The target is a putative gamma-glutamylcyclotransferase from Christiangramia.

Target sequence: MENLFVYGTLRDEKIRQNIFGRRIKGREDLLAGYEKYSIRIPDNSSGNFYPAIRPSKKEKSTVKGMVLRLKEEELSMADSYEGNSYFREKLKLQSGIIAWAYIGKK

Starting nanobody, numbered sequentially along the chain: QVKLQESGGGLVQPGGSLRLSCASSVPLSEFITFGWYRQAPGKQRELVAGIDFDGLTAYADSVKGRFTISRDDAKNTVFLQMNSLTTEDTAVYYCNAGDPYGRGSRSYWGQGTQVTVSS

Computed backbone of the complex, before any changes:
Amino acid sequence: MENLFVYGTLRDEKIRQNIFGRRIKGREDLLAGYEKYSIRIPDNSSGNFYPAIRPSKKEKSTVKGMVLRLKEEELSMADSYEGNSYFREKLKLQSGIIAWAYIGKK
Amino acid sequence: QVKLQESGGGLVQPGGSLRLSCASSVPLSEFITFGWYRQAPGKQRELVAGIDFDGLTAYADSVKGRFTISRDDAKNTVFLQMNSLTTEDTAVYYCNAGDPYGRGSRSYWGQGTQVTVSS
């Protein structure tokens, strides 16, 4: 089982059901030392703005999100869903949980 | 069914202000993102401003500093405050809830409200 911290569209239970094929409840948590910003993903014409995170210069900056407990194969499904605009890293959350999080490439 | 209803459009002089509202028939918490889009005659619909569930905003370059998106979860309403309007802001403005470009959630559109900036 792997922990994944999500702060964007994977917070939506319907999206999780579509991607993982099961109900997955999340647990609210915070990521300190990061800031949320908007990126455009060139995946479909006019595009929308999507959230990403990066290390913050302000030590007290936090990102709100939730932790999902995923099987290894489900983590791979999340990688495919998030696509090429993100990479993931293991980070320590404010709760003390170690979880993967998707980081914006730019 | 989820319904979005825009209001607040109309005719305004250059330099004027309007405030658009998008009333949702369901709590705003049902959606991760909201956006305002606009379409002028003969042009493609473009994103104007977006706001996510925890208040992260984004703006098209053409409206930065003049427009402000906001949300009031208690009223199930998203707003677009439009200041310093020019004739180039003339368009039908649409509210969208969700992700209109297919990242796995449903998206819903309002019917649009006309904004006309003219002397």

All structures and binding outcomes here are computed predictions, not measurements.

## Candidate 1

The nanobody mutations are Phe31Leu + Asp52Thr + Tyr101Arg. Phe31 has no steady contact, Asp52 in CDR2 forms a salt bridge with target Lys36, and Tyr101 in CDR3 grazes target Asn48. The candidate is predicted to bind much more weakly than the start, with no reliable pose. Threonine may give up the bridge without adding useful packing.

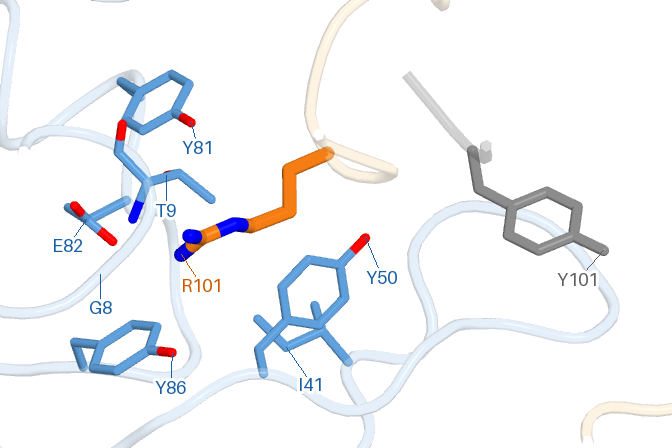
Tyr101Arg overlaid on the earlier pose near target Tyr50, Tyr81 and Glu82, with the old side chain gray, the new orange and target residues blue. These views use one predicted model apiece and draw its polar contacts as dashes; only those that persist from model to model count as bonds in the text.

## Candidate 2

Tyr101Arg + Ser105Thr + Arg106Tyr changes CDR3, where Tyr101 and Ser105 brush target Asn48 and Ile15, and Arg106 sits near the like-charged target Lys14. This combination is predicted to bind more tightly and becomes the current lead.

Arg101 packs against target Tyr50 and Tyr81, hydrogen-bonds to the latter's backbone, and takes over the salt bridge to target Glu82 from nanobody Arg103. Tyr106 rests against target Lys14, plausibly replacing repulsion with packing, while Thr105 remains peripheral.

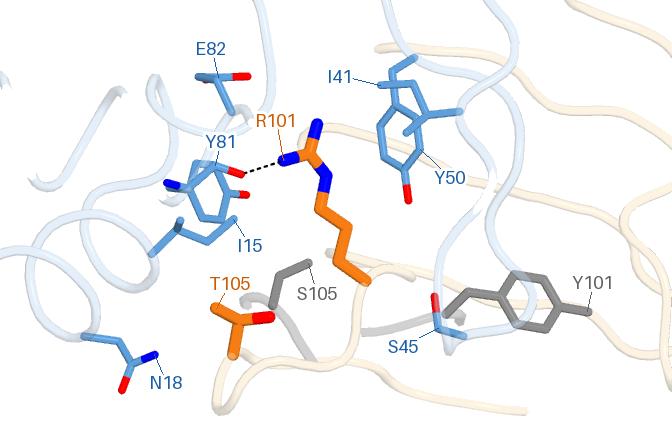
Tyr101Arg and Ser105Thr with target Ile15, Asn18, Tyr50, Tyr81 and Glu82.

## Candidate 3

Asp52Thr + Pro100Ile + Arg101Glu alters the bridge to target Lys36, a light touch on target Tyr50, and Arg101's contacts. Predicted binding is far weaker than the current lead's, and no dependable pose emerges. Glutamate would put a negative charge near target Glu82, a likely contributor.

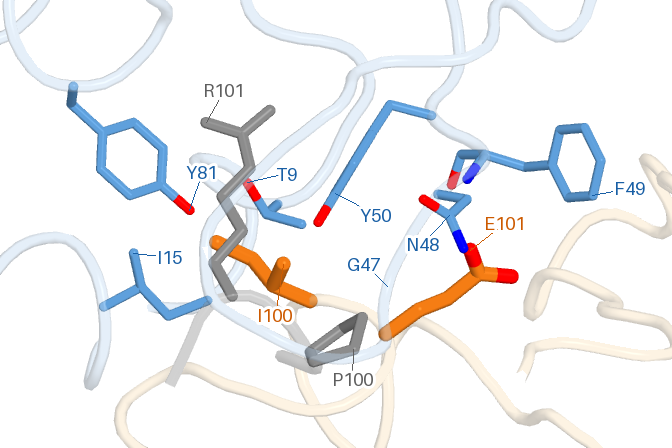
Arg101Glu and Pro100Ile overlaid on the earlier pose near target Tyr50 and Tyr81.

## Candidate 4

Asp52Ser + Phe53Gln + Leu56Val is confined to CDR2. Asp52 pairs with target Lys36, Phe53 lies against target Arg11, and Leu56 covers target Lys36, Tyr37 and Pro51. The model expects much weaker binding and cannot place the nanobody reliably. Losing a charge, an aromatic ring and some hydrophobic reach together may be too much.

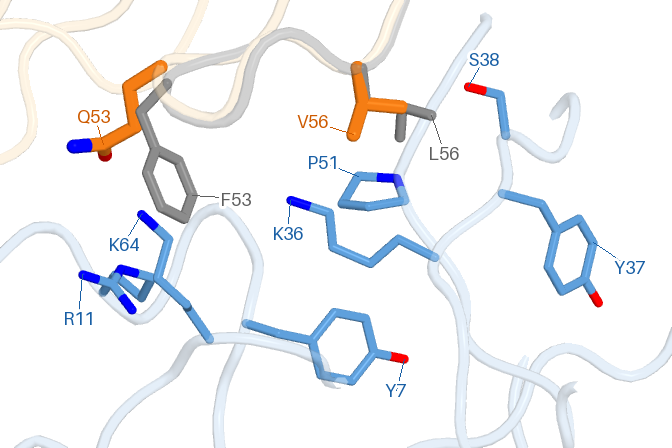
Leu56Val and Phe53Gln overlaid on the earlier pose near target Arg11, Lys36, Tyr37 and Pro51.

## Candidate 5

Next is Ile32Met + Asp99Tyr + Arg101Asp. Ile32 in CDR1 contacts target Arg11 and Asp12, Asp99 touches target Ile15 and hydrogen-bonds to target Tyr81, and Arg101 pairs with target Glu82. This candidate is predicted to bind far more weakly, without a settled pose. Charge reversal at 101 and crowding at 99 are both plausible causes.

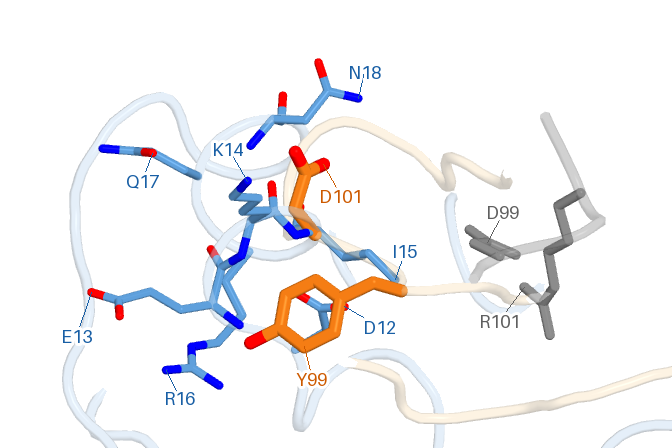
Arg101Asp and Asp99Tyr overlaid on the earlier pose near target Asp12, Lys14 and Ile15.

## Candidate 6

Asp54Thr + Tyr59Phe + Asp99Asn changes another salt bridge to target Lys36, a glancing contact with target Phe49, and the hydrogen bond to target Tyr81. Much weaker binding is predicted, with no trustworthy pose. Side-chain sizes change little, so the lost carboxylates are the natural suspects.

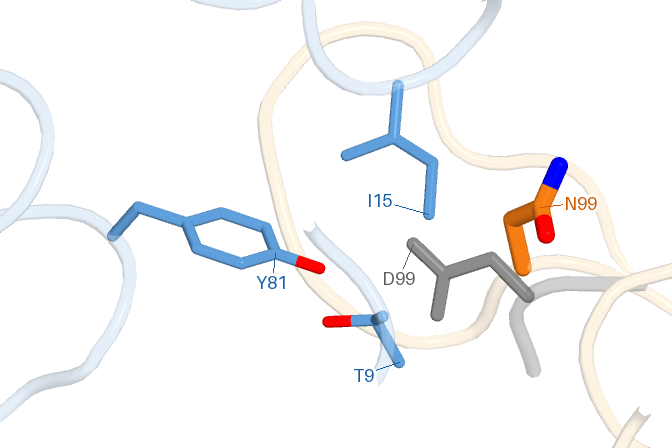
Asp99Asn with target Thr9, Ile15 and Tyr81.

## Candidate 7

In Asp52Gln + Leu56Pro + Pro100Met, the outgoing residues pair with target Lys36, cover target Tyr37 and Pro51, and skim target Tyr50, respectively. The result is predicted to bind much more weakly, its placement uncertain. Adding one proline and removing another could reshape both loops.

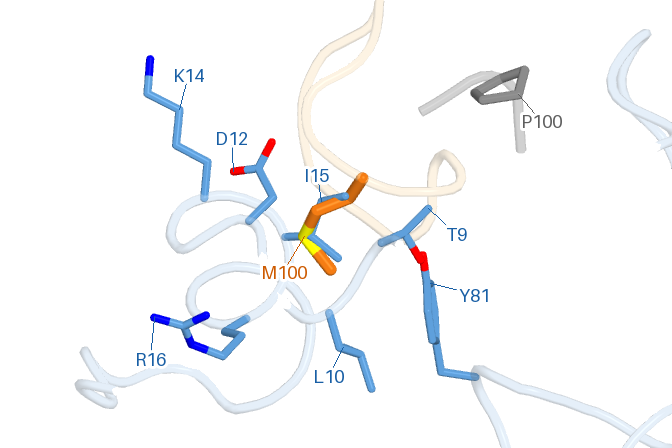
Pro100Met overlaid on the earlier pose near target Thr9, Ile15 and Tyr81.

## Candidate 8

Leu56Ile + Arg101Glu + Gly104Thr affects packing around target Pro51, the bridge to target Glu82, and a faint contact with target Asn18. Predicted binding falls sharply, and no pose is convincing. An acid at 101 is again suspect, though it is never tested alone.

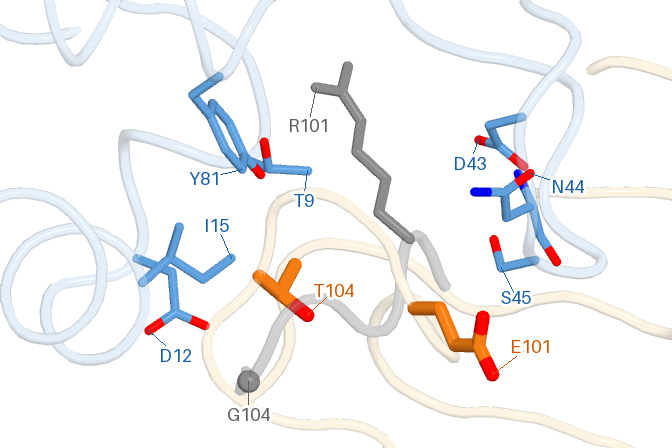
Arg101Glu and Gly104Thr overlaid on the earlier pose near target Thr9, Ile15 and Tyr81.

## Candidate 9

Leu56Ile + Arg103Asn + Gly104Pro changes the same contacts at 56 and 104, along with Arg103's hydrogen bond to the backbone of target Tyr81. It is predicted to bind far more weakly and has no reliable pose. Isoleucine's branching may fit poorly, or proline may strain CDR3.

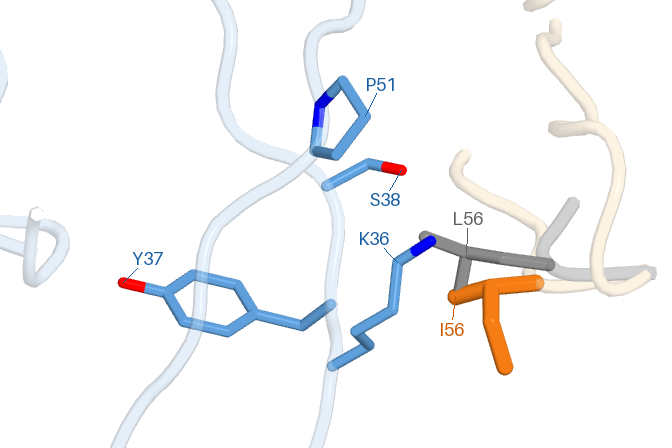
Leu56Ile with target Lys36, Tyr37, Ser38 and Pro51.

## Candidate 10

Asp52Phe + Thr57Lys + Ala58Gly returns to CDR2. Asp52 bridges to target Lys36, Thr57 grazes target Ser38, and Ala58 sits against target Phe49. Tighter binding is predicted, making this the current lead.

The pose shifts, and Phe52 nestles against target Gly8, Thr9, Tyr50 and Pro51. Lys57 makes a backbone hydrogen bond with target Ser38, while Gly58 keeps only light contacts. The bridge from 52 is therefore dispensable here, perhaps because the ring supplies packing that threonine, serine and glutamine cannot.

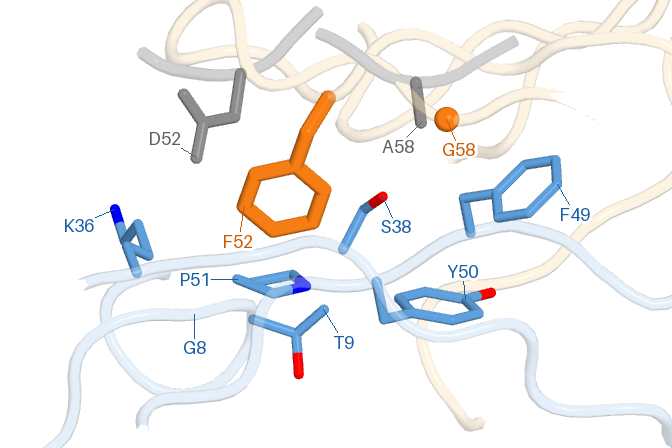
Asp52Phe and Ala58Gly with target Gly8, Thr9, Phe49, Tyr50 and Pro51.

## Candidate 11

With Asp54Asn + Tyr59Gln + Arg103Ile, the affected contacts are the remaining bridge to target Lys36, a brush with target Phe49, and packing against target Tyr81. The candidate is predicted to bind much more weakly.

Ile103 contacts target Asn18, Ile19 and Tyr81, and Gln59 stays marginal, but Asn54 only skims target Tyr7 and Lys36. The lost charge pair probably matters, and nanobody Arg45 also loses its hydrogen bond to target Ser46.

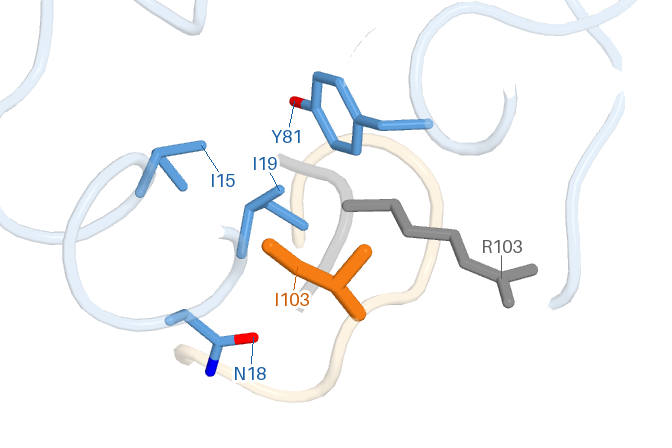
Arg103Ile with target Ile15, Asn18, Ile19 and Tyr81.

## Candidate 12

Phe34Pro + Gly35Leu + Pro100Val replaces two CDR1 residues that lightly touch target Asn48 and a proline lying against target Ile15. Predicted binding is weaker.

Pro34 has no steady contact, Leu35 adds little, and Val100 packs against target Tyr81, while nanobody Phe52 loses target Tyr50. The contacts explain little, though proline at 34 could disturb the backbone.

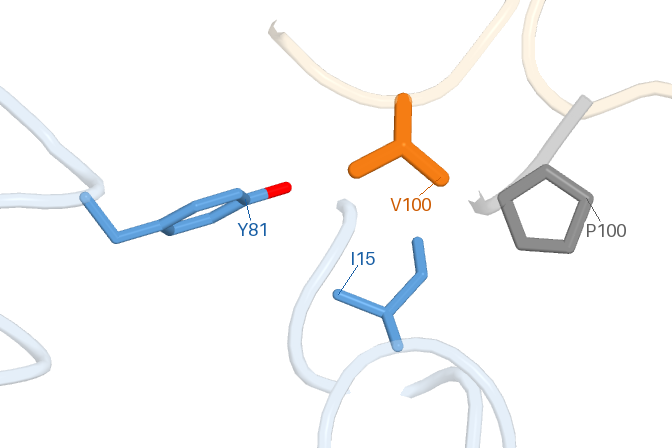
Pro100Val with target Ile15 and Tyr81, the old binder overlaid on the new pose.

## Candidate 13

The mutations are Ile32Pro + Thr33Leu + Gly104Leu. Ile32 contacts target Asp12 and Ile15, Thr33 contacts target Tyr50, and Gly104 has no steady partner. This set is predicted to bind more tightly and becomes the current lead.

In a shifted pose, Leu33 spans target Thr9, Asn48 and Tyr50, Pro32 retains target Asp12, and Leu104 brushes target Asn18 and Ile19. Nanobody Asp99 gains a hydrogen bond to target Tyr50. Leucine at 33 may fill the space better than threonine, although all three mutations share the credit.

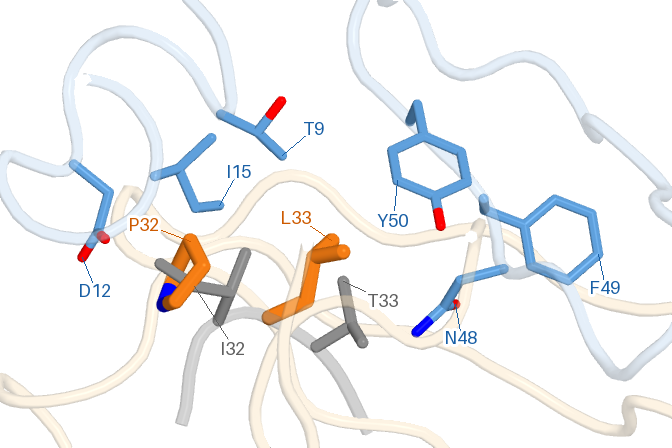
Thr33Leu and Ile32Pro with target Thr9, Asp12, Asn48 and Tyr50.

## Candidate 14

In Leu28Asn + Pro100Phe + Leu104Gly, Leu28 has no steady contact, Pro100 rests on target Gly47, and Leu104 grazes target Asn18 and Ile19. The model predicts weaker binding.

Phe100 reaches target Asn18, Ile19 and Tyr81 and makes a backbone hydrogen bond with target Tyr50. However, nanobody Asp99 loses that tyrosine and Leu33 loses target Thr9, so the ring may gain its contacts at their expense.

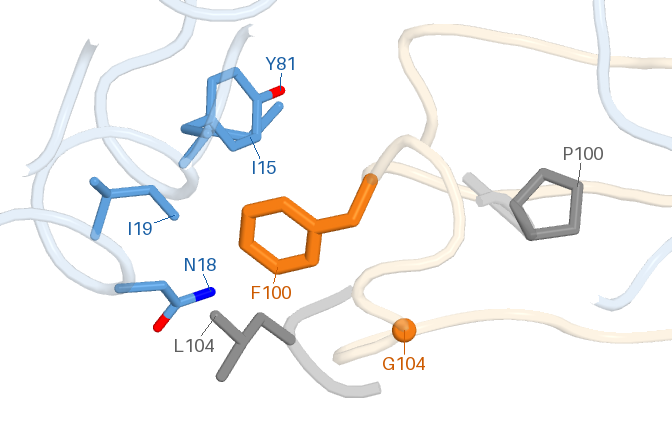
Pro100Phe and Leu104Gly with target Asn18, Ile19 and Tyr81, the old binder overlaid on the new pose.

## Candidate 15

Leu33Ser + Pro100Phe + Leu104Gly repeats two of those mutations and changes the leucine spanning target Thr9, Asn48 and Tyr50. It is predicted to bind far more weakly than the current lead.

The pose moves, Ser33 has no steady contact, and Phe100 lands on target Asp12 and Ile15. The steeper drop than in candidate 14 suggests Leu33's packing matters, although position 28 also differs.

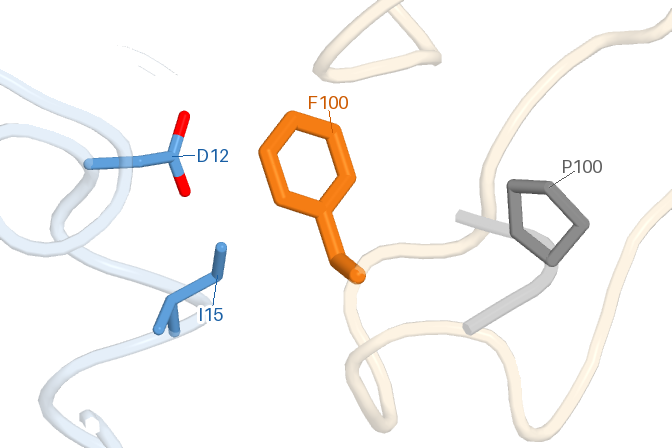
Pro100Phe with target Asp12 and Ile15, the old binder overlaid on the new pose.

## Candidate 16

The mutations here are Gly58Tyr + Asp99Ile + Arg101Leu. Gly58 skims target Ser38 and Phe49, Asp99 hydrogen-bonds to target Tyr50 and Tyr81, and Arg101 to target Thr9 and Tyr81. Much weaker binding is predicted.

In a shifted pose, Tyr58 packs against target Arg40 and Phe49, Ile99 loses steady contact, and Leu101 contacts target Asn18. These aliphatic side chains cannot hydrogen-bond, which likely undoes CDR3's hold on the tyrosines.

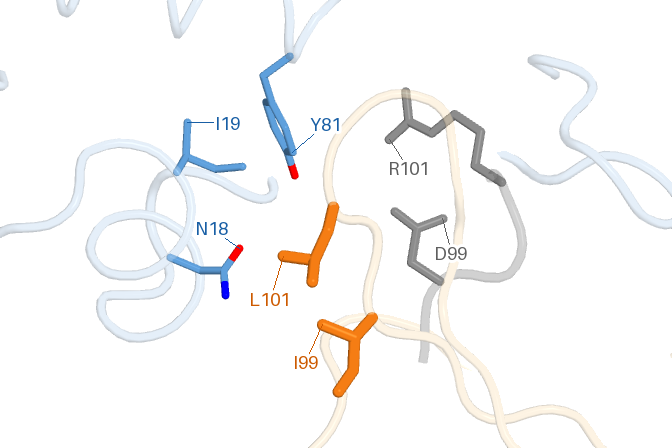
Arg101Leu and Asp99Ile with target Asn18, Ile19 and Tyr81, the old binder overlaid on the new pose.

## What the predictions favor

Candidate 13 is the best overall, predicted to bind much more tightly than the start, with a confidently modelled interface. It carries the mutations of candidates 2, 10 and 13.

Final sequence: QVKLQESGGGLVQPGGSLRLSCASSVPLSEFPLFGWYRQAPGKQRELVAGIFFDGLKGYADSVKGRFTISRDDAKNTVFLQMNSLTTEDTAVYYCNAGDPRGRLTYSYWGQGTQVTVSS

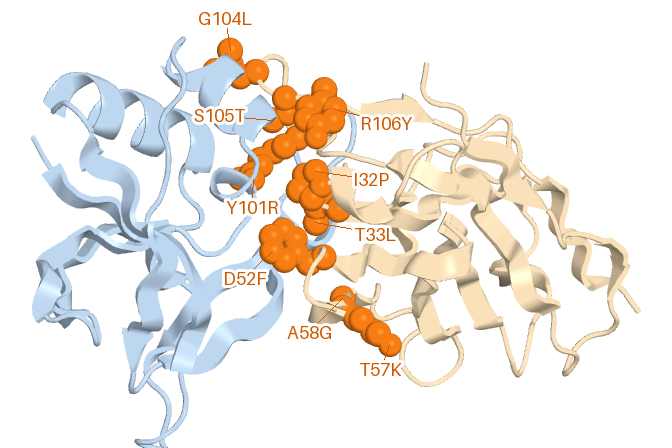
The final complex, target pale blue and nanobody pale orange, with side chains that differ from the start as orange spheres.

Every candidate combines mutations, so individual preferences are inferences. The predictions favor hydrophobic packing around target Thr9, Tyr50 and Pro51, supplied by nanobody Leu33, Phe52 and Leu56. They also favor a charged pair, nanobody Asp99 and Arg101, hydrogen-bonding to target Thr9, Tyr50 and Tyr81. Around these, nanobody Asp54 pairs with target Lys36, Phe53 lies against target Arg11, and the uncharged Tyr106 packs against target Lys14 and Ile15 while hydrogen-bonding to target Asp12.

On the nanobody, the predictions argue against acids or leucine at 101, neutralizing 54 or 99, serine at 33, and small or polar substitutes for Asp52. Every candidate replacing Leu56, Pro100 or Arg103 is also predicted to bind more weakly. Extra packing appears not to pay when it comes with the loss of the Lys36 salt bridge from Asp54 or the hydrogen bonds to the target's tyrosines.